# Edits to a minibinder against a Pedobacter TenI domain protein

The target is the thiamine phosphate synthase/TenI domain-containing protein from Pedobacter.

Target sequence: MNVIVIANPAIIDNESNKINQLFESGLDIFHLRKDSCTSAYCKQLISEIDEVYHDRIALHQYHELTDYFGIKRLHYKEEHRKQLQEAKTMFNLKGTVLSTSIHQLEEVNNLQGFDYTFFGPVFNSISKPGYAGVLNQDFKLPQRLNSTKLIALGGIDAENAETLHSMGFDGVALLGFIWNDPSKAIRNFKSIQERC

Starting binder sequence: SVSERATATIPGAPRYLQHIFVTAHDKPPLSDYAERALALLKHFVETRDEEYLRREGAKLVAEFERANAEETRRAERRMRQ

A model of the two together, with the target as the first chain:
Amino acid sequence: MNVIVIANPAIIDNESNKINQLFESGLDIFHLRKDSCTSAYCKQLISEIDEVYHDRIALHQYHELTDYFGIKRLHYKEEHRKQLQEAKTMFNLKGTVLSTSIHQLEEVNNLQGFDYTFFGPVFNSISKPGYAGVLNQDFKLPQRLNSTKLIALGGIDAENAETLHSMGFDGVALLGFIWNDPSKAIRNFKSIQERC
Amino acid sequence: SVSERATATIPGAPRYLQHIFVTAHDKPPLSDYAERALALLKHFVETRDEEYLRREGAKLVAEFERANAEETRRAERRMRQ
Repeated sequence: MNVIVIANPAIIDNESNKINQLFESGLDIFHLRKDSCTSAYCKQLISEIDEVYHDRIALHQYHELTDYFGIKRLHYKEEHRKQLQEAKTMFNLKGTVLSTSIHQLEEVNNLQGFDYTFFGPVFNSISKPGYAGVLNQDFKLPQRLNSTKLIALGGIDAENAETLHSMGFDGVALLGFIWNDPSKAIRNFKSIQERC
Repeated sequence: SVSERATATIPGAPRYLQHIFVTAHDKPPLSDYAERALALLKHFVETRDEEYLRREGAKLVAEFERANAEETRRAERRMRQ
């Protein structure tokens, strides 16, 4: 099962070292996203990540940074993707890996050309009983009509990640579980790998 | 081909206008550039007028790069305060 780490929305001291350590520990893909950052900050952060990992970084913002680094993974948030698709201006870039997000599971079959999509939040970060997010006893993965992989996002930790694999998700994306306590980021990452 | 690489020095390339859309949409002071980039892309899809795209795209790219650089400098000053 694929394990993805998404950047903390806020800047974290020395996060480039943590990101390198995550990759050294076997992280497959890192998604770079910040609520408030400059392109200069993002350039600096990427430059501090070992260049051998650059083809495993996906950009949520500043897609033009693909001109400066060996980055070939682009993420389009749901709103951007829908506007570009509706305008028929979603141009394919050969050699790139495309990802997006959905909040309605039936939309997974409308994502031809995207290699994977996030779906969530799947769990409430406070509630563990019954896995209260969008997963309930009536939850059912749709029949898959294309090769787009489905990655679970939201409220995932070491105790609930295995459930998502058994339900048929192709992978999980981690955010708060990694970054809520950065001193435990590597340990917490490894605990997910051990269970998946 | 240089157009396939969508470099920062090739104004008006459809891929670069897509980058402007994504970048400017997430930065409210610059959001007008996102709307203009999308409109220019739509016009190109409908007309296939490469000369218009190159000319008007180059203008938009130049305006955006200047505005984005200024917004970046403002943001960096705020981070130092």

All structures and outcomes described here are computed predictions, and none has been measured.

1. For P14I, the computed result is tighter binding to the target. Position 14, in the binder's second helix, rests against target F91 as either proline or isoleucine. Since the partner is unchanged, isoleucine may simply fit the aromatic ring better, or suit the helix better than proline does. P14I is carried forward into the baseline, the best design so far.

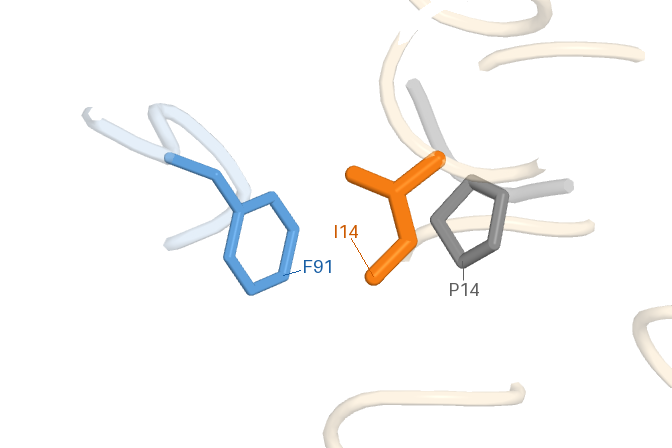
P14I beside target F91, with the old side chain in gray, the new one in orange and the target in blue. Throughout, dashed lines are the polar contacts of just the one model drawn; some don't hold up in repeat predictions, and the text doesn't count them.

2. The P11V+I14E+R15E variant is predicted to lose much of its affinity. In the baseline, binder P11 grazes target L93, I14 lies against target F91, and R15 contacts target L93 while forming a salt bridge with target D67. The variant cannot be placed reliably on the target. Glutamates beside hydrophobic residues and an aspartate are plausible culprits, but no edit is isolated, and all are dropped.

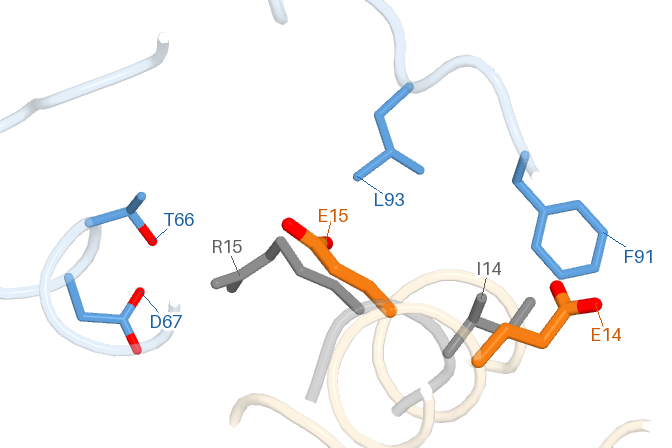
R15E+I14E with target T66, D67, F91 and L93.

3. Placed in the baseline, Q18L seems favorable to predicted binding. The glutamine, in helix 2, hydrogen-bonds to target Y76 and the backbone of target F91. Leucine gives up those bonds and settles against target L84, while binder I14 gains contact with target L93. This patch appears to reward hydrophobic packing more than polar bonding. Q18L joins the baseline.

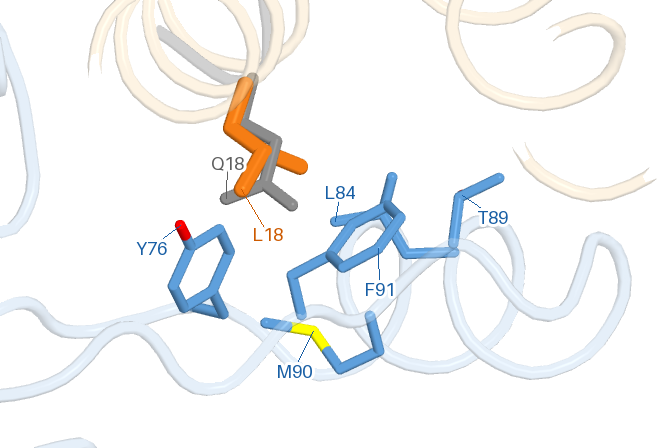
Q18L among target Y76, L84, T89, M90 and F91.

4. Relative to the baseline, L18R makes a far poorer predicted binder. Arginine leaves target L84, stretches along target Y76, M90 and L93, and hydrogen-bonds to the target backbone at T89 and F91. Binder L38 also meets target A87. These contacts probably cannot repay the cost of stripping water from a charge in a largely hydrophobic site. L18 stays.

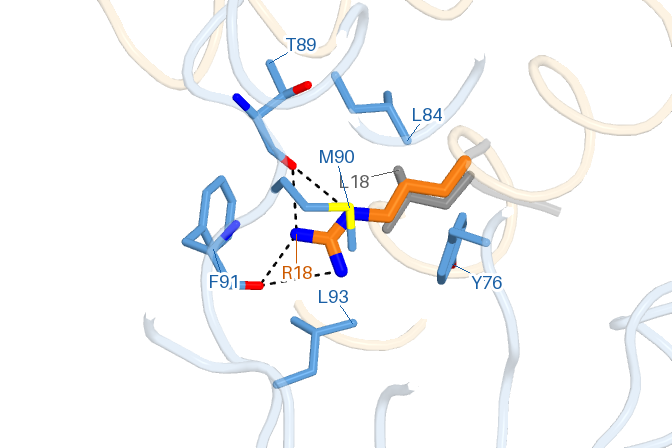
L18R with target Y76, L84, T89, M90, F91 and L93.

5. Binding after H19S is expected to be about the same. The helix 2 histidine lies against target H63 and E64. Serine still touches H63, and hydrogen-bonds to its backbone and to E64. Elsewhere, binder R15 and T23 gain hydrogen bonds to target T66 and the Y62 backbone, respectively, while binder D26 loses its bond to target H80. The changes may roughly cancel, and the baseline keeps H19.

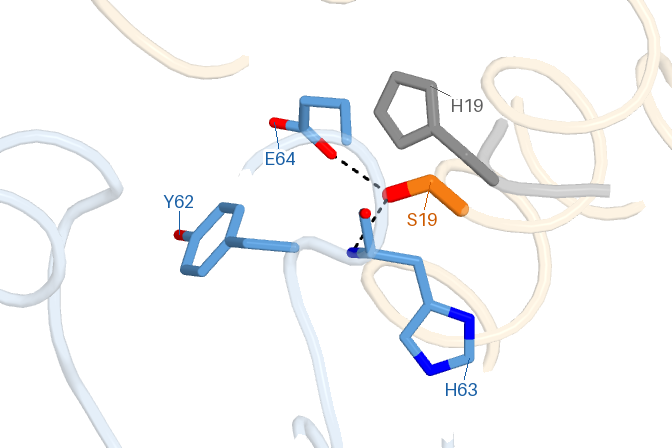
H19S next to target Y62, H63 and E64.

6. With I14R+H19S+I20V, the modelled binder holds the target less firmly. All three edits are in helix 2. R14 keeps target F91 but loses target L93, S19 again bonds to target H63 and E64, and position 20 makes no lasting contact either way. H19S alone changes little, so suspicion falls on the charge that I14R brings to a hydrophobic patch, although I20V could contribute. None is kept.

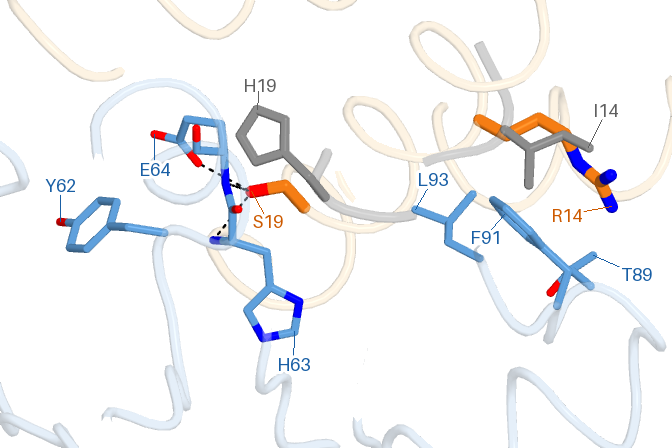
H19S+I14R with target Y62, H63, E64, T89, F91 and L93.

7. The computed effect of S3A+R15Q+K27I is tighter binding. Position 3, in helix 1, has no persistent target contact before or after. Q15 stays against target L93 but gives up the salt bridge to target D67. In the binder's loop, I27 only brushes target Y62, to which the lysine hydrogen-bonds. The contacts do not explain the gain, and no single edit can be credited. All three enter the baseline.

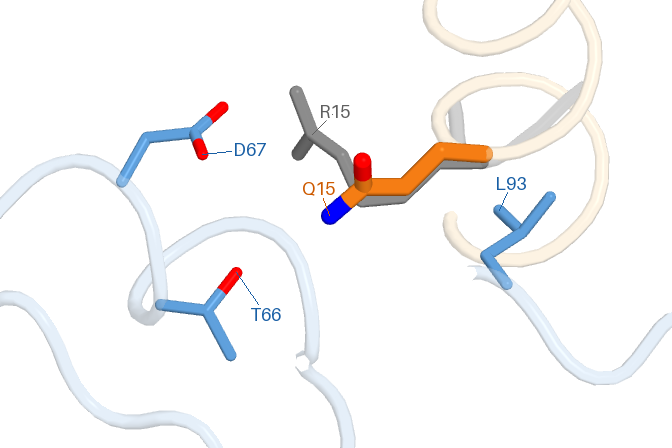
R15Q near target T66, D67 and L93.

8. The L41V variant is expected to lose affinity. Both residues reach target T89 from helix 3, but with valine, binder L18 loses target L84 and binder K42 loses target A87. The shorter, beta-branched side chain may support the surrounding packing less well. L41 is retained.

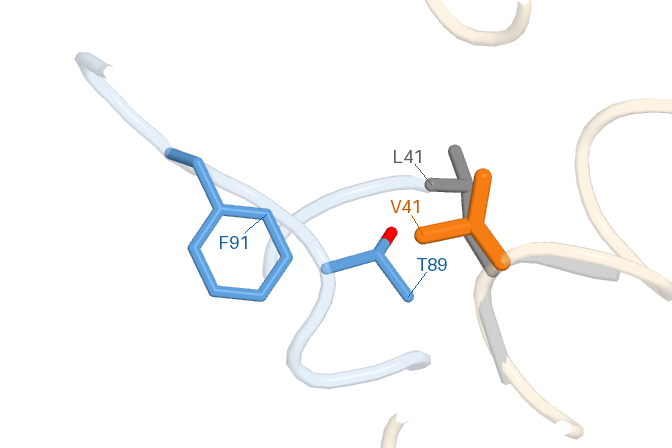
L41V beside target T89 and F91.

9. In the baseline, F21L appears highly unfavorable to modelled binding. The phenylalanine projects from helix 2 onto target H80, Q83 and L84. With leucine, no trustworthy bound arrangement emerges, so there are no new contacts to inspect. Hydrophobicity alone seems insufficient here, and the broad, flat ring probably matters. F21 stays.

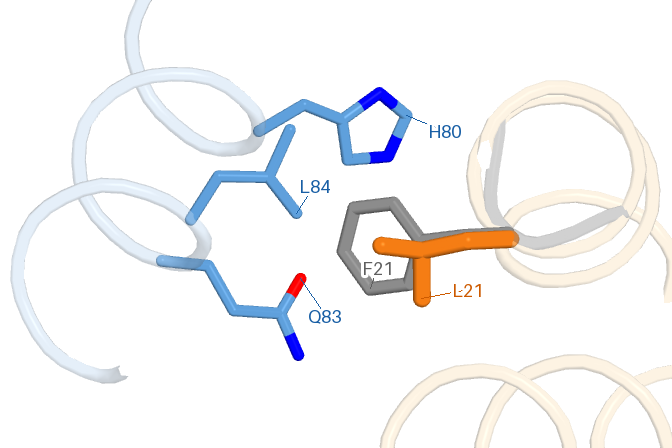
F21L with target H80, Q83 and L84.

10. Compared with the baseline, N68K gives a roughly equivalent predicted binder. The asparagine, in helix 4, scarcely reaches target E64, whereas lysine forms a salt bridge with it. Such a pair often gains little over leaving both charges in water, which may be the case here. The edit is not adopted.

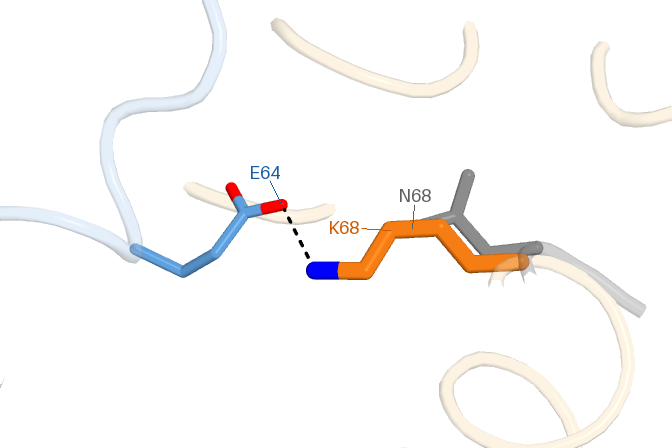
N68K and target E64.

11. Binding after F21V is predicted to be much weaker. Valine loses the ring's contact with target H80 and only skims target Q83 and L84, while binder H25 loses its hydrogen bond to Q83. New contacts from binder Q15, L18 and L38 apparently do not compensate. As in round 9, a smaller aliphatic residue seems unable to cover this surface, and F21 is kept.

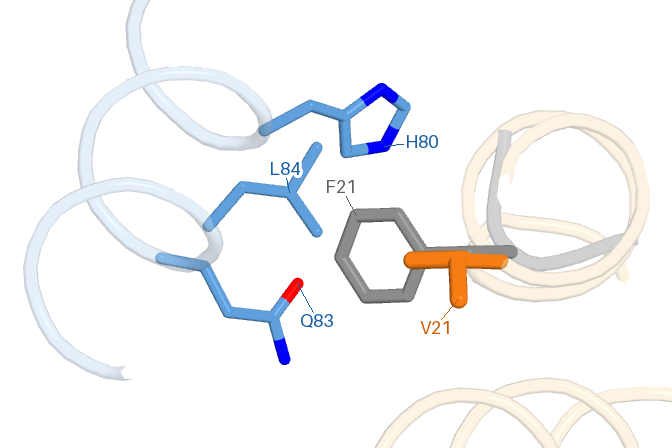
F21V with target H80, Q83 and L84.

12. With H19N+L41Y+T72L, the binder is computed to hold the target far less firmly. N19 keeps the histidine's partners, target H63 and E64. Y41 trades target T89 for L84 and A87. In helix 4, L72 rests on target T38 and A40, where threonine only grazes T38 and S39. The binder shifts, and its I14 loses target L93 while its D26 loses the bond to target H80. The bulkier residues may displace it, but this round cannot separate the edits, and all are discarded.

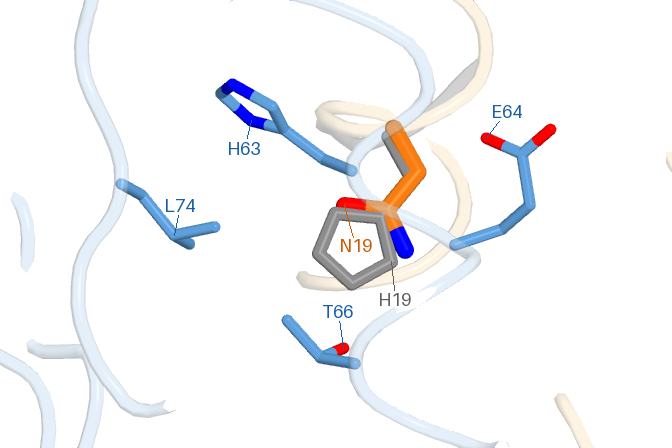
H19N among target H63, E64, T66 and L74.

13. For Q15W, the calculation gives weaker binding. Glutamine lies against target L93, whereas tryptophan lies against target H63. Binder H19 loses its own contact with H63, and binder T23 loses its hydrogen bond to target E64. The large indole probably competes for space that helix 2 already uses. Q15 remains.

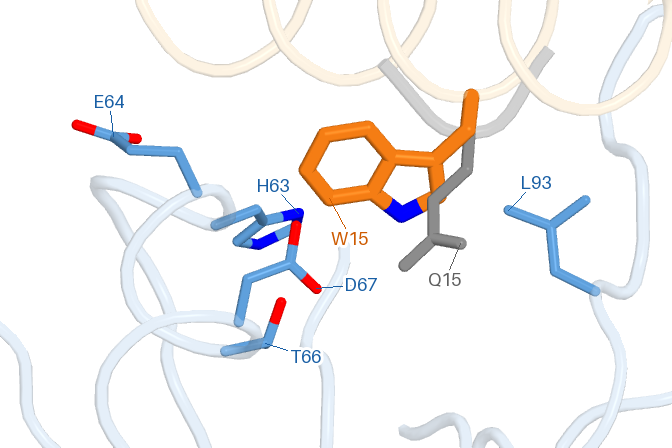
Q15W with target H63, E64, T66, D67 and L93.

14. The V22L variant is predicted to lose affinity. From helix 2, leucine keeps valine's contacts with target H63 and Y76 and adds target H80. However, binder H25 loses its hydrogen bond to H80, and binder I14 and Q15 both leave target L93. Although binder L18, F44 and V45 gain contacts, the longer side chain seems to unsettle a close fit. V22 stays.

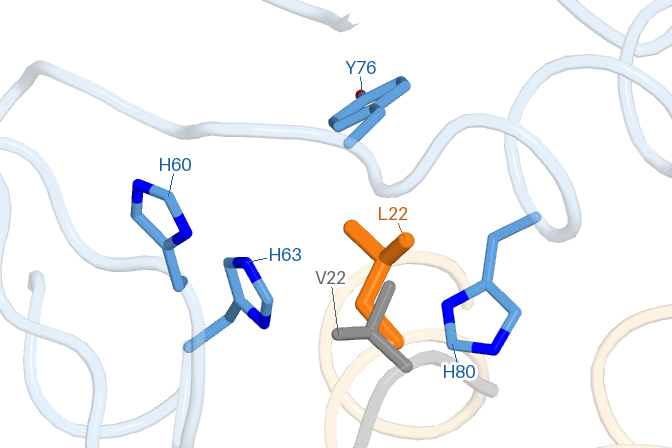
V22L among target H60, H63, Y76 and H80.

15. Introduced into the baseline, L18Q looks unfavorable to computed binding. Glutamine recovers its hydrogen bonds to target Y76 and the F91 backbone and rests against F91, but the contact with target L84 goes. This mirrors round 3 and suggests that the preference for leucine survives the intervening edits. L18 is kept.

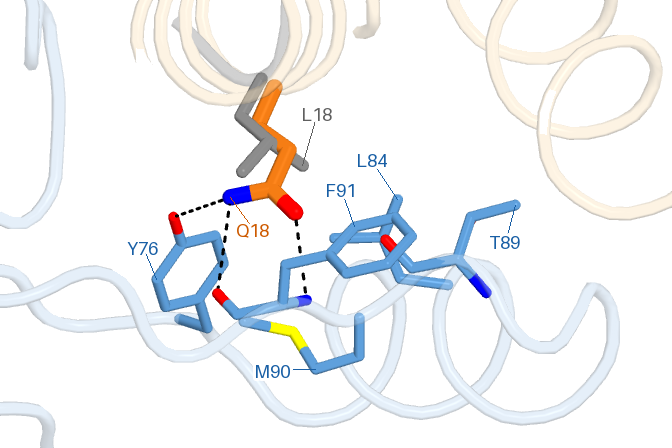
L18Q among target Y76, L84, T89, M90 and F91.

The best design of the series carries S3A+P14I+R15Q+Q18L+K27I. It is predicted to bind far better than the starting binder, with a confidently modelled interface.

Final binder sequence: SVAERATATIPGAIQYLLHIFVTAHDIPPLSDYAERALALLKHFVETRDEEYLRREGAKLVAEFERANAEETRRAERRMRQ

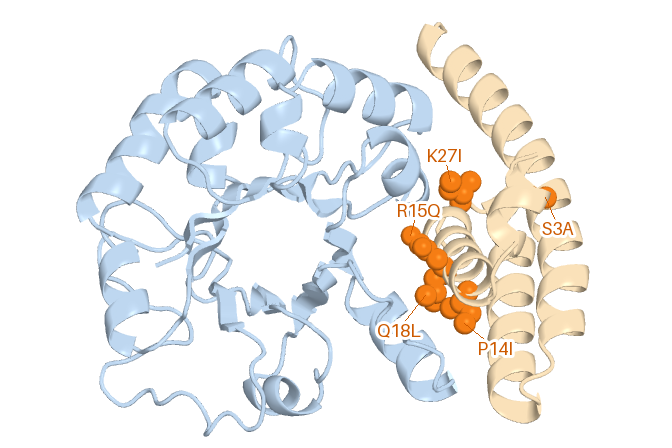
The whole final complex, with the target in pale blue, the binder in pale orange and side chains that differ from the start as orange spheres.

For this target, the predictions favor an interface carried by binder helix 2, with closely fitted hydrophobic side chains: isoleucine at 14 against target F91 and L93, leucine at 18 against target L84, phenylalanine at 21 across target H80, Q83 and L84, and a compact valine at 22 against target H63 and Y76. From helix 3, leucine at 41 meets target T89 and is preferred to valine.

Polar residues complete the modelled site. Binder T23 hydrogen-bonds to target E64, binder H25 bonds to target H80 and Q83, and binder D26 pairs with target K77, though none of these positions is varied. Position 19 accepts histidine or serine, and position 15 does better with glutamine than tryptophan.

The predictions argue against glutamine or arginine at 18, a smaller aliphatic residue at 21, extra bulk at 22 and, less certainly, charge at 14. Added hydrogen bonds or salt bridges do not by themselves improve predicted binding, so preserving the hydrophobic fit comes first.